Scientist: The target is a deazaflavin-dependent nitroreductase family protein from an unclassified Mycobacterium.

Target sequence: MNADCDTGSGVDGQYVPSQSEWVRTQVADYEASGGVAGAPLKGRPVVILTSVGAKSGKVRKNPVMRIVDGDRYVAVASAGESLTNPSRYANLVAHPTVRLQDGASVPVFQAREVSGKEKRYYWTVAERFWPHFPEYRRLAGGRDIPIMVLEPIALTHAGATVGEQT

Starting nanobody, numbered sequentially: QVQLVESGGGSVQAGGSLRLSCAASGVTLSDFSMGWFRQAPGKQREFVAAINRNGDRTYYADSVKGRFTITRDNAKNTMYLQMDSLKPEDTAVYYCNAWQMDDGIPIEEYWGQGTQVTVSS

Predicted complex (target, then binder):
């Protein structure tokens, strides 16, 4: 589905740093080092998600757990033990084109919410990266936590000035 | 530095009871979900029980439901596992575990060193 013709990614805009000091610091260290510093958070690998706020339209950057399946990434839209989904979920639904920094490169991805058997599969993927997901889901009071799959987008149209390249 | 220390393990006859404690230093547990895991010889570590930060939600493995009770006392920075009607298959090293999520990221996780529970028939 959506390989965007990306001449202006839709993830560009005014960056609003997080009000959380640890988030600001993690993002800054990760970006400044190309992922050498700031990659583990308390022993857990993270990546930096750049997304657009659903209401503000402004650019936000957040560390998220590095959950990978081949060339796809998995974002679990949890908010601690909250009974509601985090604002990150609403942002991804409204603006599914995102950037993800895993190391030095920051490619573009399309977020897609999964359901049914596909969601069950991606829960098994997530559990390989953090085995507490089953307990966490139960402690969240049975809230059906969204899973977003980030699929890479080819940037072929960003380099084309005359016609399609095949 | 951060430490989780289990205590209250030991040997008991089948049908008996034990109460495990997990006390923390260097960290305030009220910000953490907590749980107990166990590992029997030759087996993989398995989940036993979990409790949320304020203690009003718990979850138990089927094998211990109705026999074990997890509680916490945040003022004492301590979690407990009351183990009743113990069976030989409950024999294991019991580990306490604390984890914290922020915006979908497990930003802190700690494990204790374990305490042995032995249930003889």
């Amino acid at each position: 589905m959506n390989a965007d013709c990306d001449t202006g990614s839709g993830v560009d805009g005014q960056y609003v740093p997080s009000q959380s000091e640890w988030v600001r610091t993690q993002v800054a260290d990760y970006e400044a080092s190309g992922g050498v510093a700031g990659a583990p958070l308390k022993g857990r690998p993270v990546v930096i998600l750049t997304s657009v706020g659903a209401k503000s339209g402004k650019v936000r950057k957040n560390p998220v757990m590095r959950i990978v399946d081949g060339d796809r990434y998995v974002a679990v839209a949890s908010a601690g033990e909250s009974l509601t989904n985090p604002s990150r979920y609403a942002n991804l639904v409204a603006h599914p084109t995102v950037r993800l920094q895993d190391g030095a490169s920051v490619p573009v991805f399309q977020a897609r919410e999964v359901s049914g058997k596909e969601k069950r599969y991606y829960w098994t993927v997530a559990e390989r990266f953090w085995p507490h997901f089953p307990e966490y889901r139960r402690l969240a009071g049975g809230r059906d936590i969204p899973i977003m799959v980030l699929e890479p987008i080819a940037l072929t149209h960003a380099g084309a000035t005359v016609g399609e390249q095949t | 530095q951060v430490q989780l220390v289990e205590s209250g393990g030991g040997s008991v006859q089948a049908g008996g009871s034990l109460r495990l404690s997990c006390a923390a230093s260097g960290v305030t547990l009220s910000d953490f979900s907590m749980g107990w895991f166990r590992q029997a010889p030759g087996k993989q570590r398995e989940f036993v029980a979990a409790i949320n930060r304020n203690g009003d939600r718990t979850y138990y493995a089927d094998s211990v439901k109705g026999r074990f009770t997890i509680t916490r006392d945040n003022a004492k920075n301590t979690m407990y596992l009351q183990m009743d009607s113990l069976k030989p298959e409950d024999t294991a090293v019991y580990y306490c575990n604390a984890w914290q999520m922020d915006d979908g990221i497990p930003i802190e996780e700690y494990w204790g060193q374990g305490t042995q529970v032995t249930v003889s028939s």

All structures and binding effects here are computed, not measured.

What does E108M do? The binder's Glu108, in CDR3, rests against the target's Lys42.

Colleague: Predicted binding is essentially unchanged. Methionine finds no lasting partner, which suggests that the Lys42 contact contributes little. The starting sequence remains the working design.

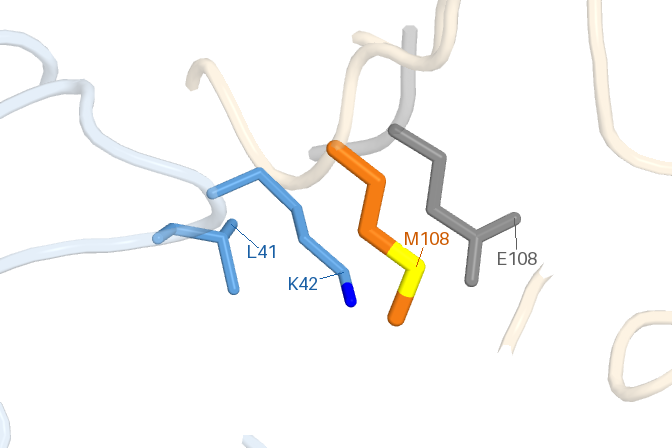
E108M beside target Leu41 and Lys42, with the old side chain gray, the new one orange and target residues blue. The close-ups each come from a single predicted structure, whose polar contacts are dashed; the text counts only contacts that most of the models share.

Scientist: What about D102L? Asp102 in CDR3 has no regular contact with the target.

Colleague: This is predicted to strengthen binding. Leucine lies against target Trp22, while binder Phe37 gains target Glu135 and binder Ile105 gains target Leu41. Covering an aromatic ring with a nonpolar side chain probably helps anchor the loop. This candidate becomes the working design.

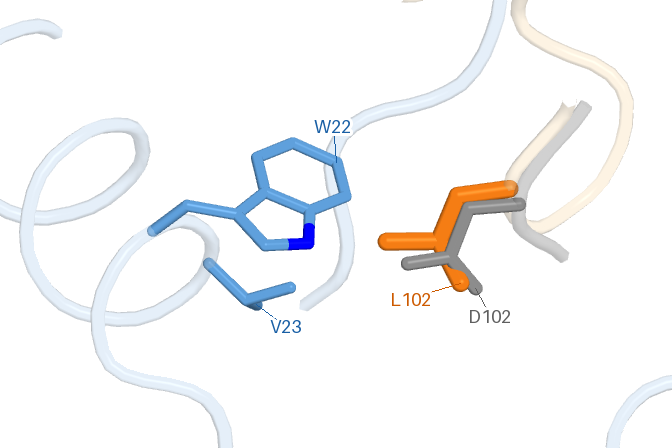
D102L with target Trp22 and Val23.

Scientist: And W99L? Trp99 in CDR3 sits against the target's Trp130 and Leu139.

Colleague: The modelled interaction gets much weaker, and the binder cannot be placed reliably. In this sequence, the large ring may be needed to support that arrangement of the interface. We keep Trp99.

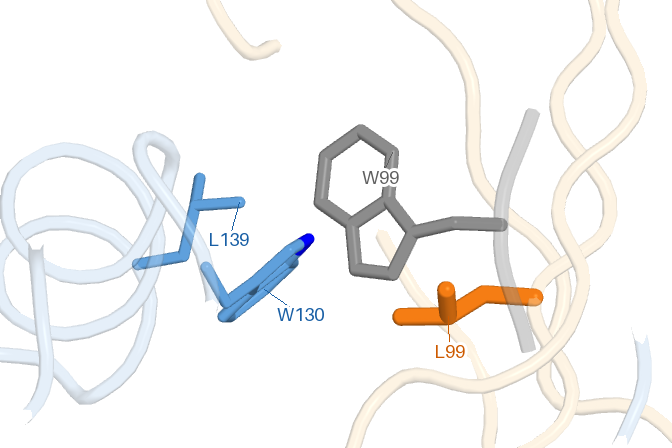
W99L with target Trp130 and Leu139.

Scientist: How does R53E+Y59R+L102V+E109I fare? In CDR2, Arg53 forms a salt bridge and a backbone hydrogen bond with target Glu81, and Tyr59 touches target Arg138. Binder Leu102 covers target Trp22, and binder Glu109 pairs with target Arg44.

Colleague: It is expected to be a far weaker binder, with no trustworthy docking, so we drop it. The substitutions remove salt bridges and could put like charges beside target Glu81 and Arg138. That is a plausible cause, though their effects cannot be separated.

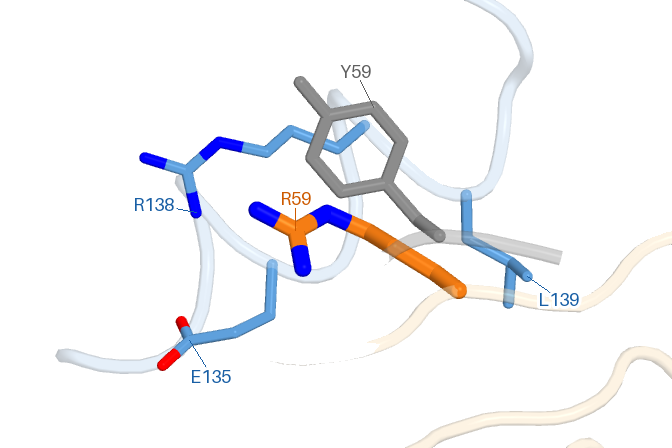
Y59R with target Glu135, Arg138 and Leu139.

Scientist: What happens with I105L? Ile105 in CDR3 nestles among the target's Leu41, Val46, Pro63, Val64 and Met65.

Colleague: The modelled interaction stays about as strong. Leucine keeps those neighbors and also reaches target Trp22, so this hydrophobic patch seems to accept either shape. The working design retains isoleucine.

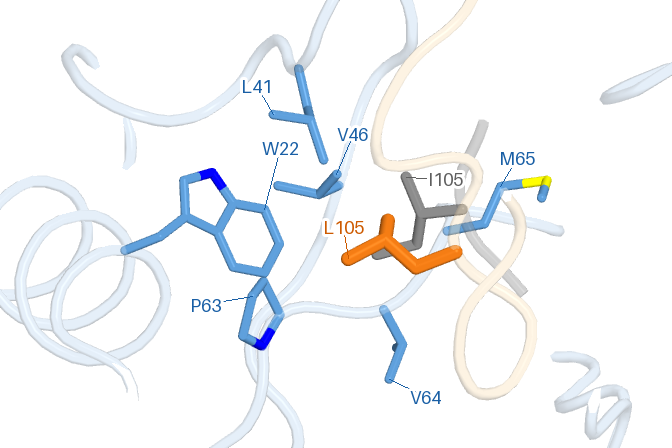
I105L among target Trp22, Leu41, Val46, Pro63, Val64 and Met65.

Scientist: Consider R57K+Y59T+G104N+E108V. Binder Arg57 lies along target Leu83, Leu139 and Gly141, and binder Tyr59 meets target Arg138. Gly104 in CDR3 grazes target Met65 and Ser78, while binder Glu108 now has a salt bridge to target Lys42.

Colleague: Together they are predicted to weaken binding, and we leave them out. The binder shifts. Its Thr59 hydrogen-bonds to target Arg138 and its Asn104 meets target Arg88, but its Lys57 makes only glancing contact and its Val108 disengages. Binder Arg53 also loses its backbone bond to target Glu81, and binder Ile105 leaves target Leu41 and Val46. Those losses may outweigh the gains.

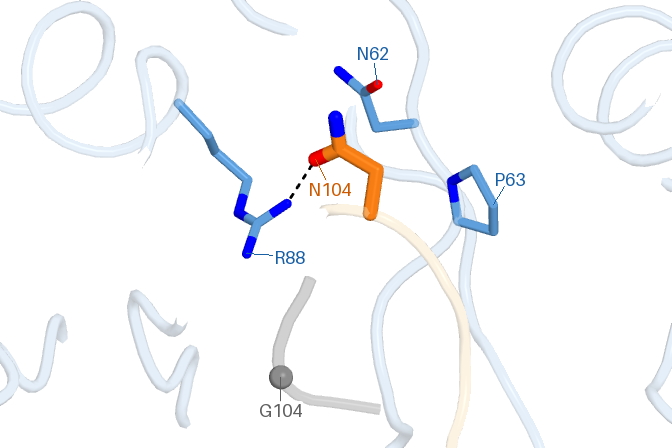
G104N with target Asn62, Pro63 and Arg88, the old binder overlaid on the new pose.

Scientist: What does I51W do? Ile51 in CDR2 only brushes the target's Glu81 and Leu139.

Colleague: Predicted binding drops sharply, with no dependable placement, so isoleucine stays. Such light contacts don't explain the result. This position usually points into a nanobody's core, where tryptophan could distort the base of the loop.

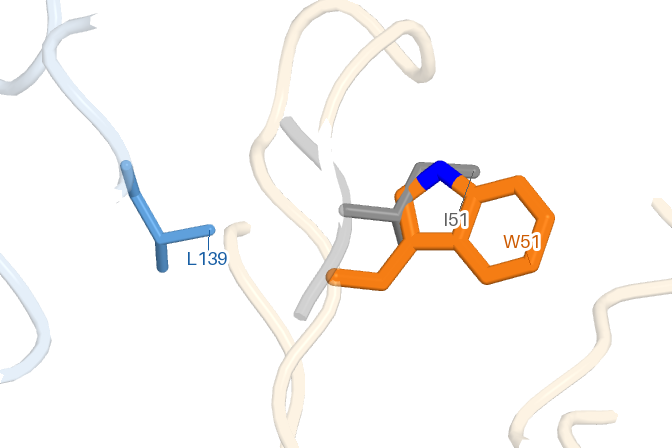
I51W near target Leu139.

Scientist: And R53G+D103N+G104F+P106L? Binder Arg53 and Asp103 form salt bridges with target Glu81 and Arg88, respectively. In CDR3, Gly104 skims target Met65 and Ser78, and Pro106 rests on target Arg44, Met65 and Trp130.

Colleague: This candidate is expected to be a weaker binder and is set aside. On the binder, Phe104 reaches target Val76 and Ala77, and Leu106 keeps proline's partners. However, its Gly53 loses contact, and its Asn103 holds target Arg88 only by a backbone hydrogen bond. The added packing probably cannot make up for the lost charge pairs.

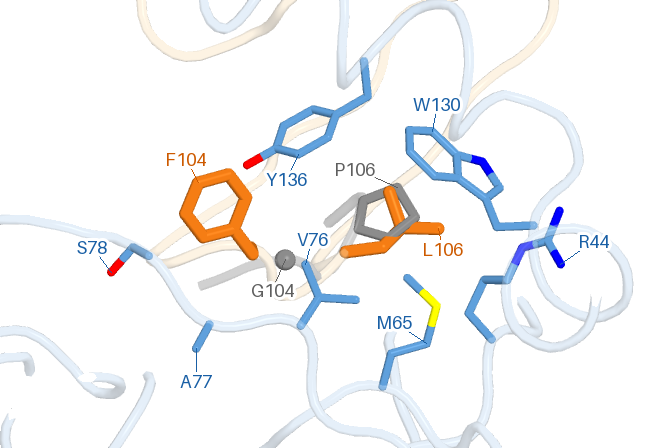
G104F+P106L with target Arg44, Met65, Val76, Ala77, Ser78, Trp130 and Tyr136.

Scientist: What about R57V+P106L+I107V+E108L? Binder Arg57 spans target Leu83, Leu139 and Gly141. In CDR3, Pro106 meets target Arg44, Met65 and Trp130, Ile107 touches target Leu41, and Glu108 pairs with target Lys42.

Colleague: The modelled interaction gets weaker, so the working design stands. The pose moves, leaving binder Val57 with only target Leu139. Binder Leu108 finds target Trp22, but binder Leu106 and Val107 come away from the surface. Since Leu106 keeps its contacts in the previous candidate, the combination probably unseats the loop.

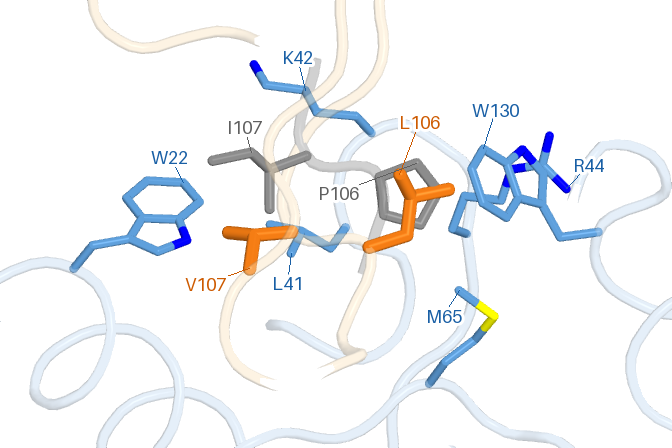
P106L+I107V with target Trp22, Leu41, Lys42, Arg44, Met65 and Trp130.

Scientist: How about I51V+N52G+Y59E+P106G? In CDR2, Ile51 grazes target Glu81 and Leu139, Asn52 touches target Glu81, and Tyr59 touches target Arg138. Binder Pro106 sits against target Arg44, Met65 and Trp130.

Colleague: The set is predicted to weaken binding and is not kept. Binder Glu59 gains a salt bridge to target Arg138, but the pose shifts, and binder Val51, Gly52 and Gly106 hardly reach the target. Binder Met101 also leaves target Trp130. The glycines remove packing surface and may make both loops too flexible.

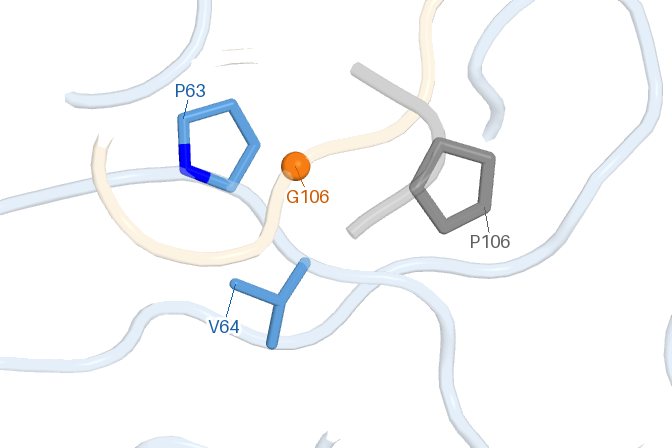
P106G near target Pro63 and Val64, the old binder overlaid on the new pose.

Scientist: What does N52K do alone? The binder's Asn52 lies against the target's Glu81.

Colleague: It is expected to give a weaker binder, so asparagine stays. Lysine still touches that glutamate but forms no salt bridge, and binder Arg53 loses its backbone hydrogen bond there. The longer side chain may disturb a close fit between CDR2 and the target.

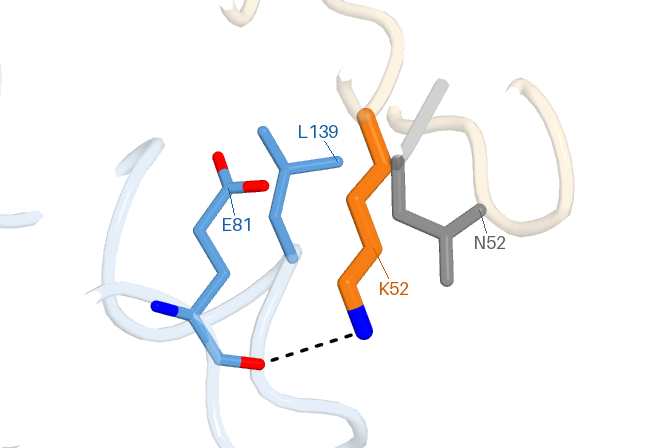
N52K with target Glu81 and Leu139.

Scientist: And Y59L, where the binder's tyrosine leans on target Arg138?

Colleague: Predicted binding holds about level. Leucine touches target Glu135 and Arg138, so the ring seems dispensable. Target Arg44 gains contacts with binder Ile105 and Pro106 but loses its salt bridge to binder Glu109, perhaps an even trade. We keep tyrosine.

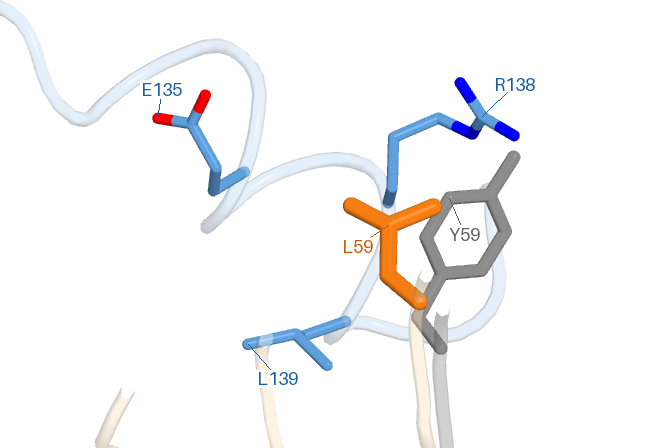
Y59L with target Glu135, Arg138 and Leu139.

Scientist: What about A50P+L102N+P106K+I107L? Ala50 in CDR2 touches target Leu139. In CDR3, Leu102 covers target Trp22, Pro106 meets target Arg44, Met65 and Trp130, and Ile107 meets target Leu41.

Colleague: The modelled interaction weakens, and we discard the candidate. Binder Pro50 adds target Glu135, but binder Asn102 lets go of target Trp22. In the shifted pose, binder Lys106 moves onto that ring and binder Leu107 onto target Arg44 and Met65. Binder Ile105 loses target Leu41, Val46 and Val64, suggesting that the loop's hydrophobic grip loosens.

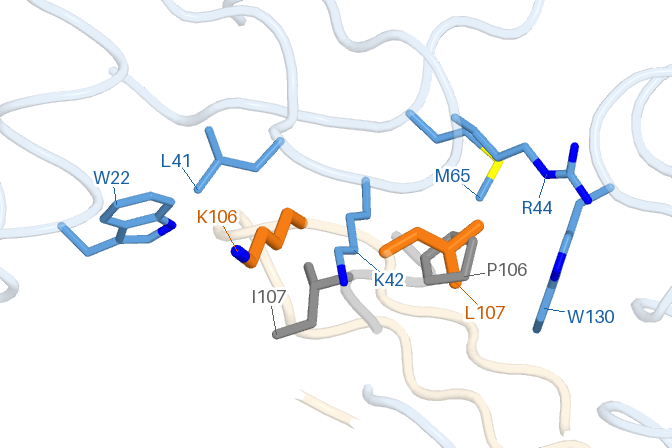
P106K+I107L with target Trp22, Leu41, Lys42, Arg44, Met65 and Trp130.

Scientist: How does D56G+N97Y+Q100R+I105L fare? Asp56 in CDR2 and Asn97 and Gln100 in CDR3 have no consistent partners in the working design. Binder Ile105 occupies the patch around target Leu41 and Met65.

Colleague: This is expected to be a stronger binder, and it becomes the working design. Binder Tyr97 hydrogen-bonds to target Trp130 and lies against target His132, and binder Glu109 also bonds to that tryptophan. Binder Leu105 stays in the patch and reaches target Trp22, while binder Gly56 and Arg100 remain unengaged. The tyrosine looks a likely contributor, but this candidate alone cannot assign credit.

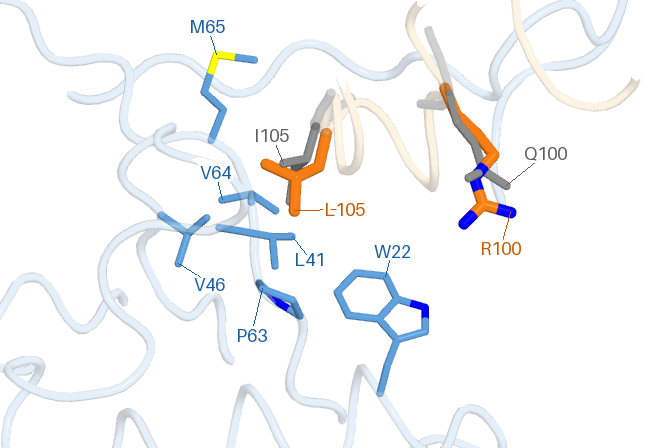
Q100R+I105L with target Trp22, Leu41, Val46, Pro63, Val64 and Met65.

Scientist: What does R57S do? The binder's Arg57 now rests on target Leu139 and Gly141.

Colleague: It is predicted to weaken binding. Serine only skims that leucine, probably because it lacks the reach to cover this surface. That fits the reduced contacts of lysine and valine in earlier combinations. Arginine stays.

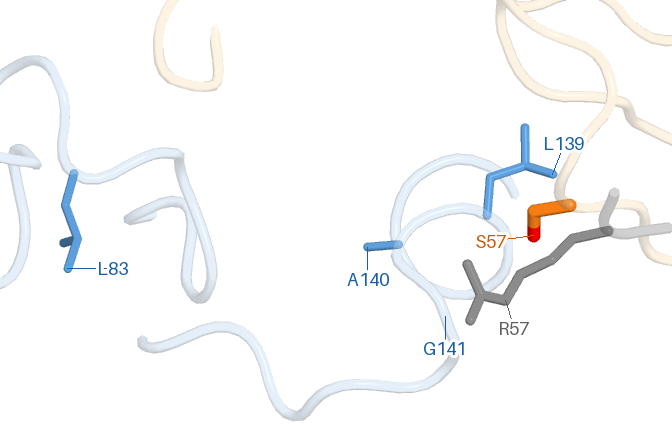
R57S with target Leu83, Leu139, Ala140 and Gly141.

Scientist: And the reversion Y97N? Binder Tyr97 hydrogen-bonds to target Trp130 and touches target His132.

Colleague: The modelled interaction gets weaker. Asparagine hydrogen-bonds to the histidine, but both its position and binder Glu109 lose their bonds to the tryptophan. This isolates a contribution from tyrosine, whose ring and hydroxyl seem to span both target residues. We keep it.

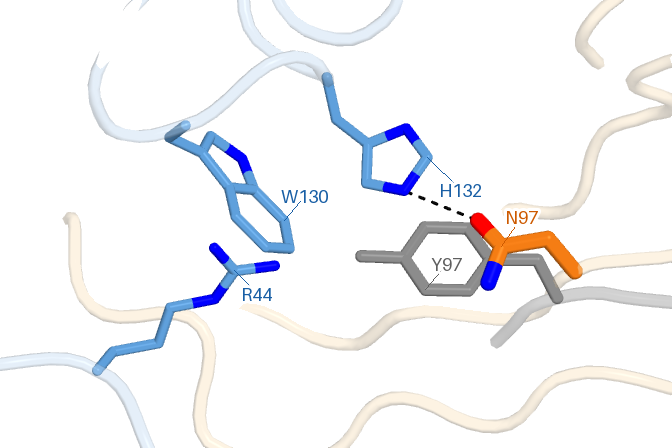
Y97N with target Arg44, Trp130 and His132.

Scientist: What does W99L do in the present working design? Binder Trp99 still lies against target Trp130 and Leu139.

Colleague: Here it is predicted to strengthen binding greatly, and we carry it forward. Leucine keeps both partners and adds target Tyr136. The binder repositions: its Ser33 and Phe37 meet target Leu139, and its framework Arg45 forms a salt bridge with target Glu135.

The same substitution has the opposite predicted effect before D56G+N97Y+Q100R+I105L, so context matters. Perhaps the binder's Tyr97 supplies enough aromatic support for a smaller neighbor to permit a new fit, though that pairing is not isolated.

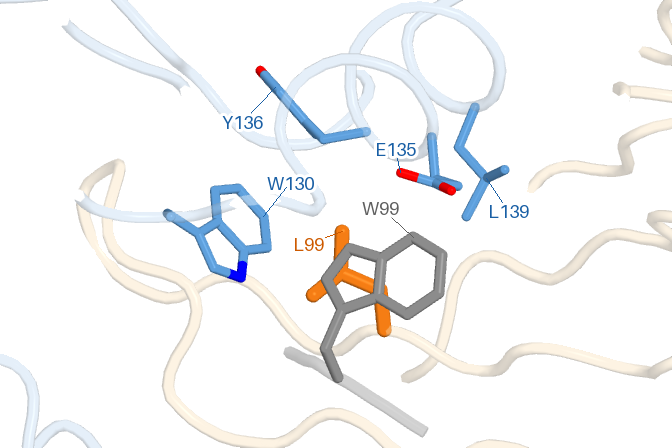
W99L with target Trp130, Glu135, Tyr136 and Leu139.

Scientist: Which design is best overall?

Colleague: That one, carrying D56G+N97Y+W99L+Q100R+D102L+I105L. It is expected to be a far stronger binder than the start, and its interface is modelled with confidence.

Final sequence: QVQLVESGGGSVQAGGSLRLSCAASGVTLSDFSMGWFRQAPGKQREFVAAINRNGGRTYYADSVKGRFTITRDNAKNTMYLQMDSLKPEDTAVYYCYALRMLDGLPIEEYWGQGTQVTVSS

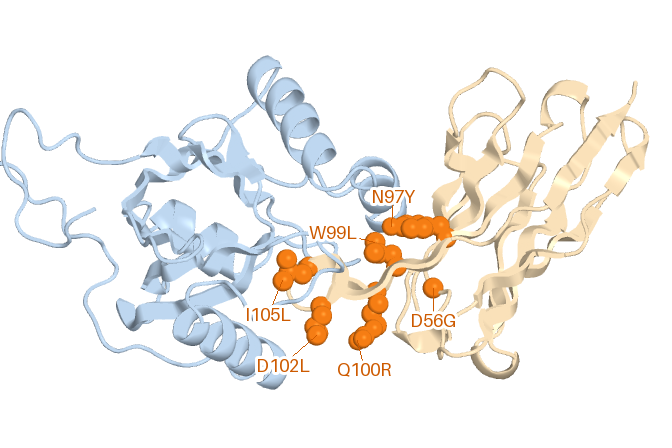
The whole final complex, with the target pale blue, the binder pale orange and side chains that differ from the start as orange spheres.

Scientist: So what does this target want from a binder?

Colleague: The predictions favor a largely hydrophobic CDR3. Binder Leu102 covers target Trp22, leucine or isoleucine at binder position 105 fills the patch around target Leu41 and Met65, and binder Pro106 rests on target Met65 and Trp130. They favor tyrosine at binder position 97, which ends up against target Glu135 and Leu139. Leucine at binder position 99 is favored only in the later background that includes this tyrosine.

Around that core, the modelled interface pairs binder Arg53 with target Glu81, binder Arg45 with target Glu135, and binder Glu109 with target Arg44. The predictions also prefer a long arginine at binder position 57, while tolerating leucine at 59 and methionine at 108.

On the binder, they disfavor tryptophan at 51, lysine at 52 and serine at 57, along with combinations that strip away salt bridges or replace Pro106.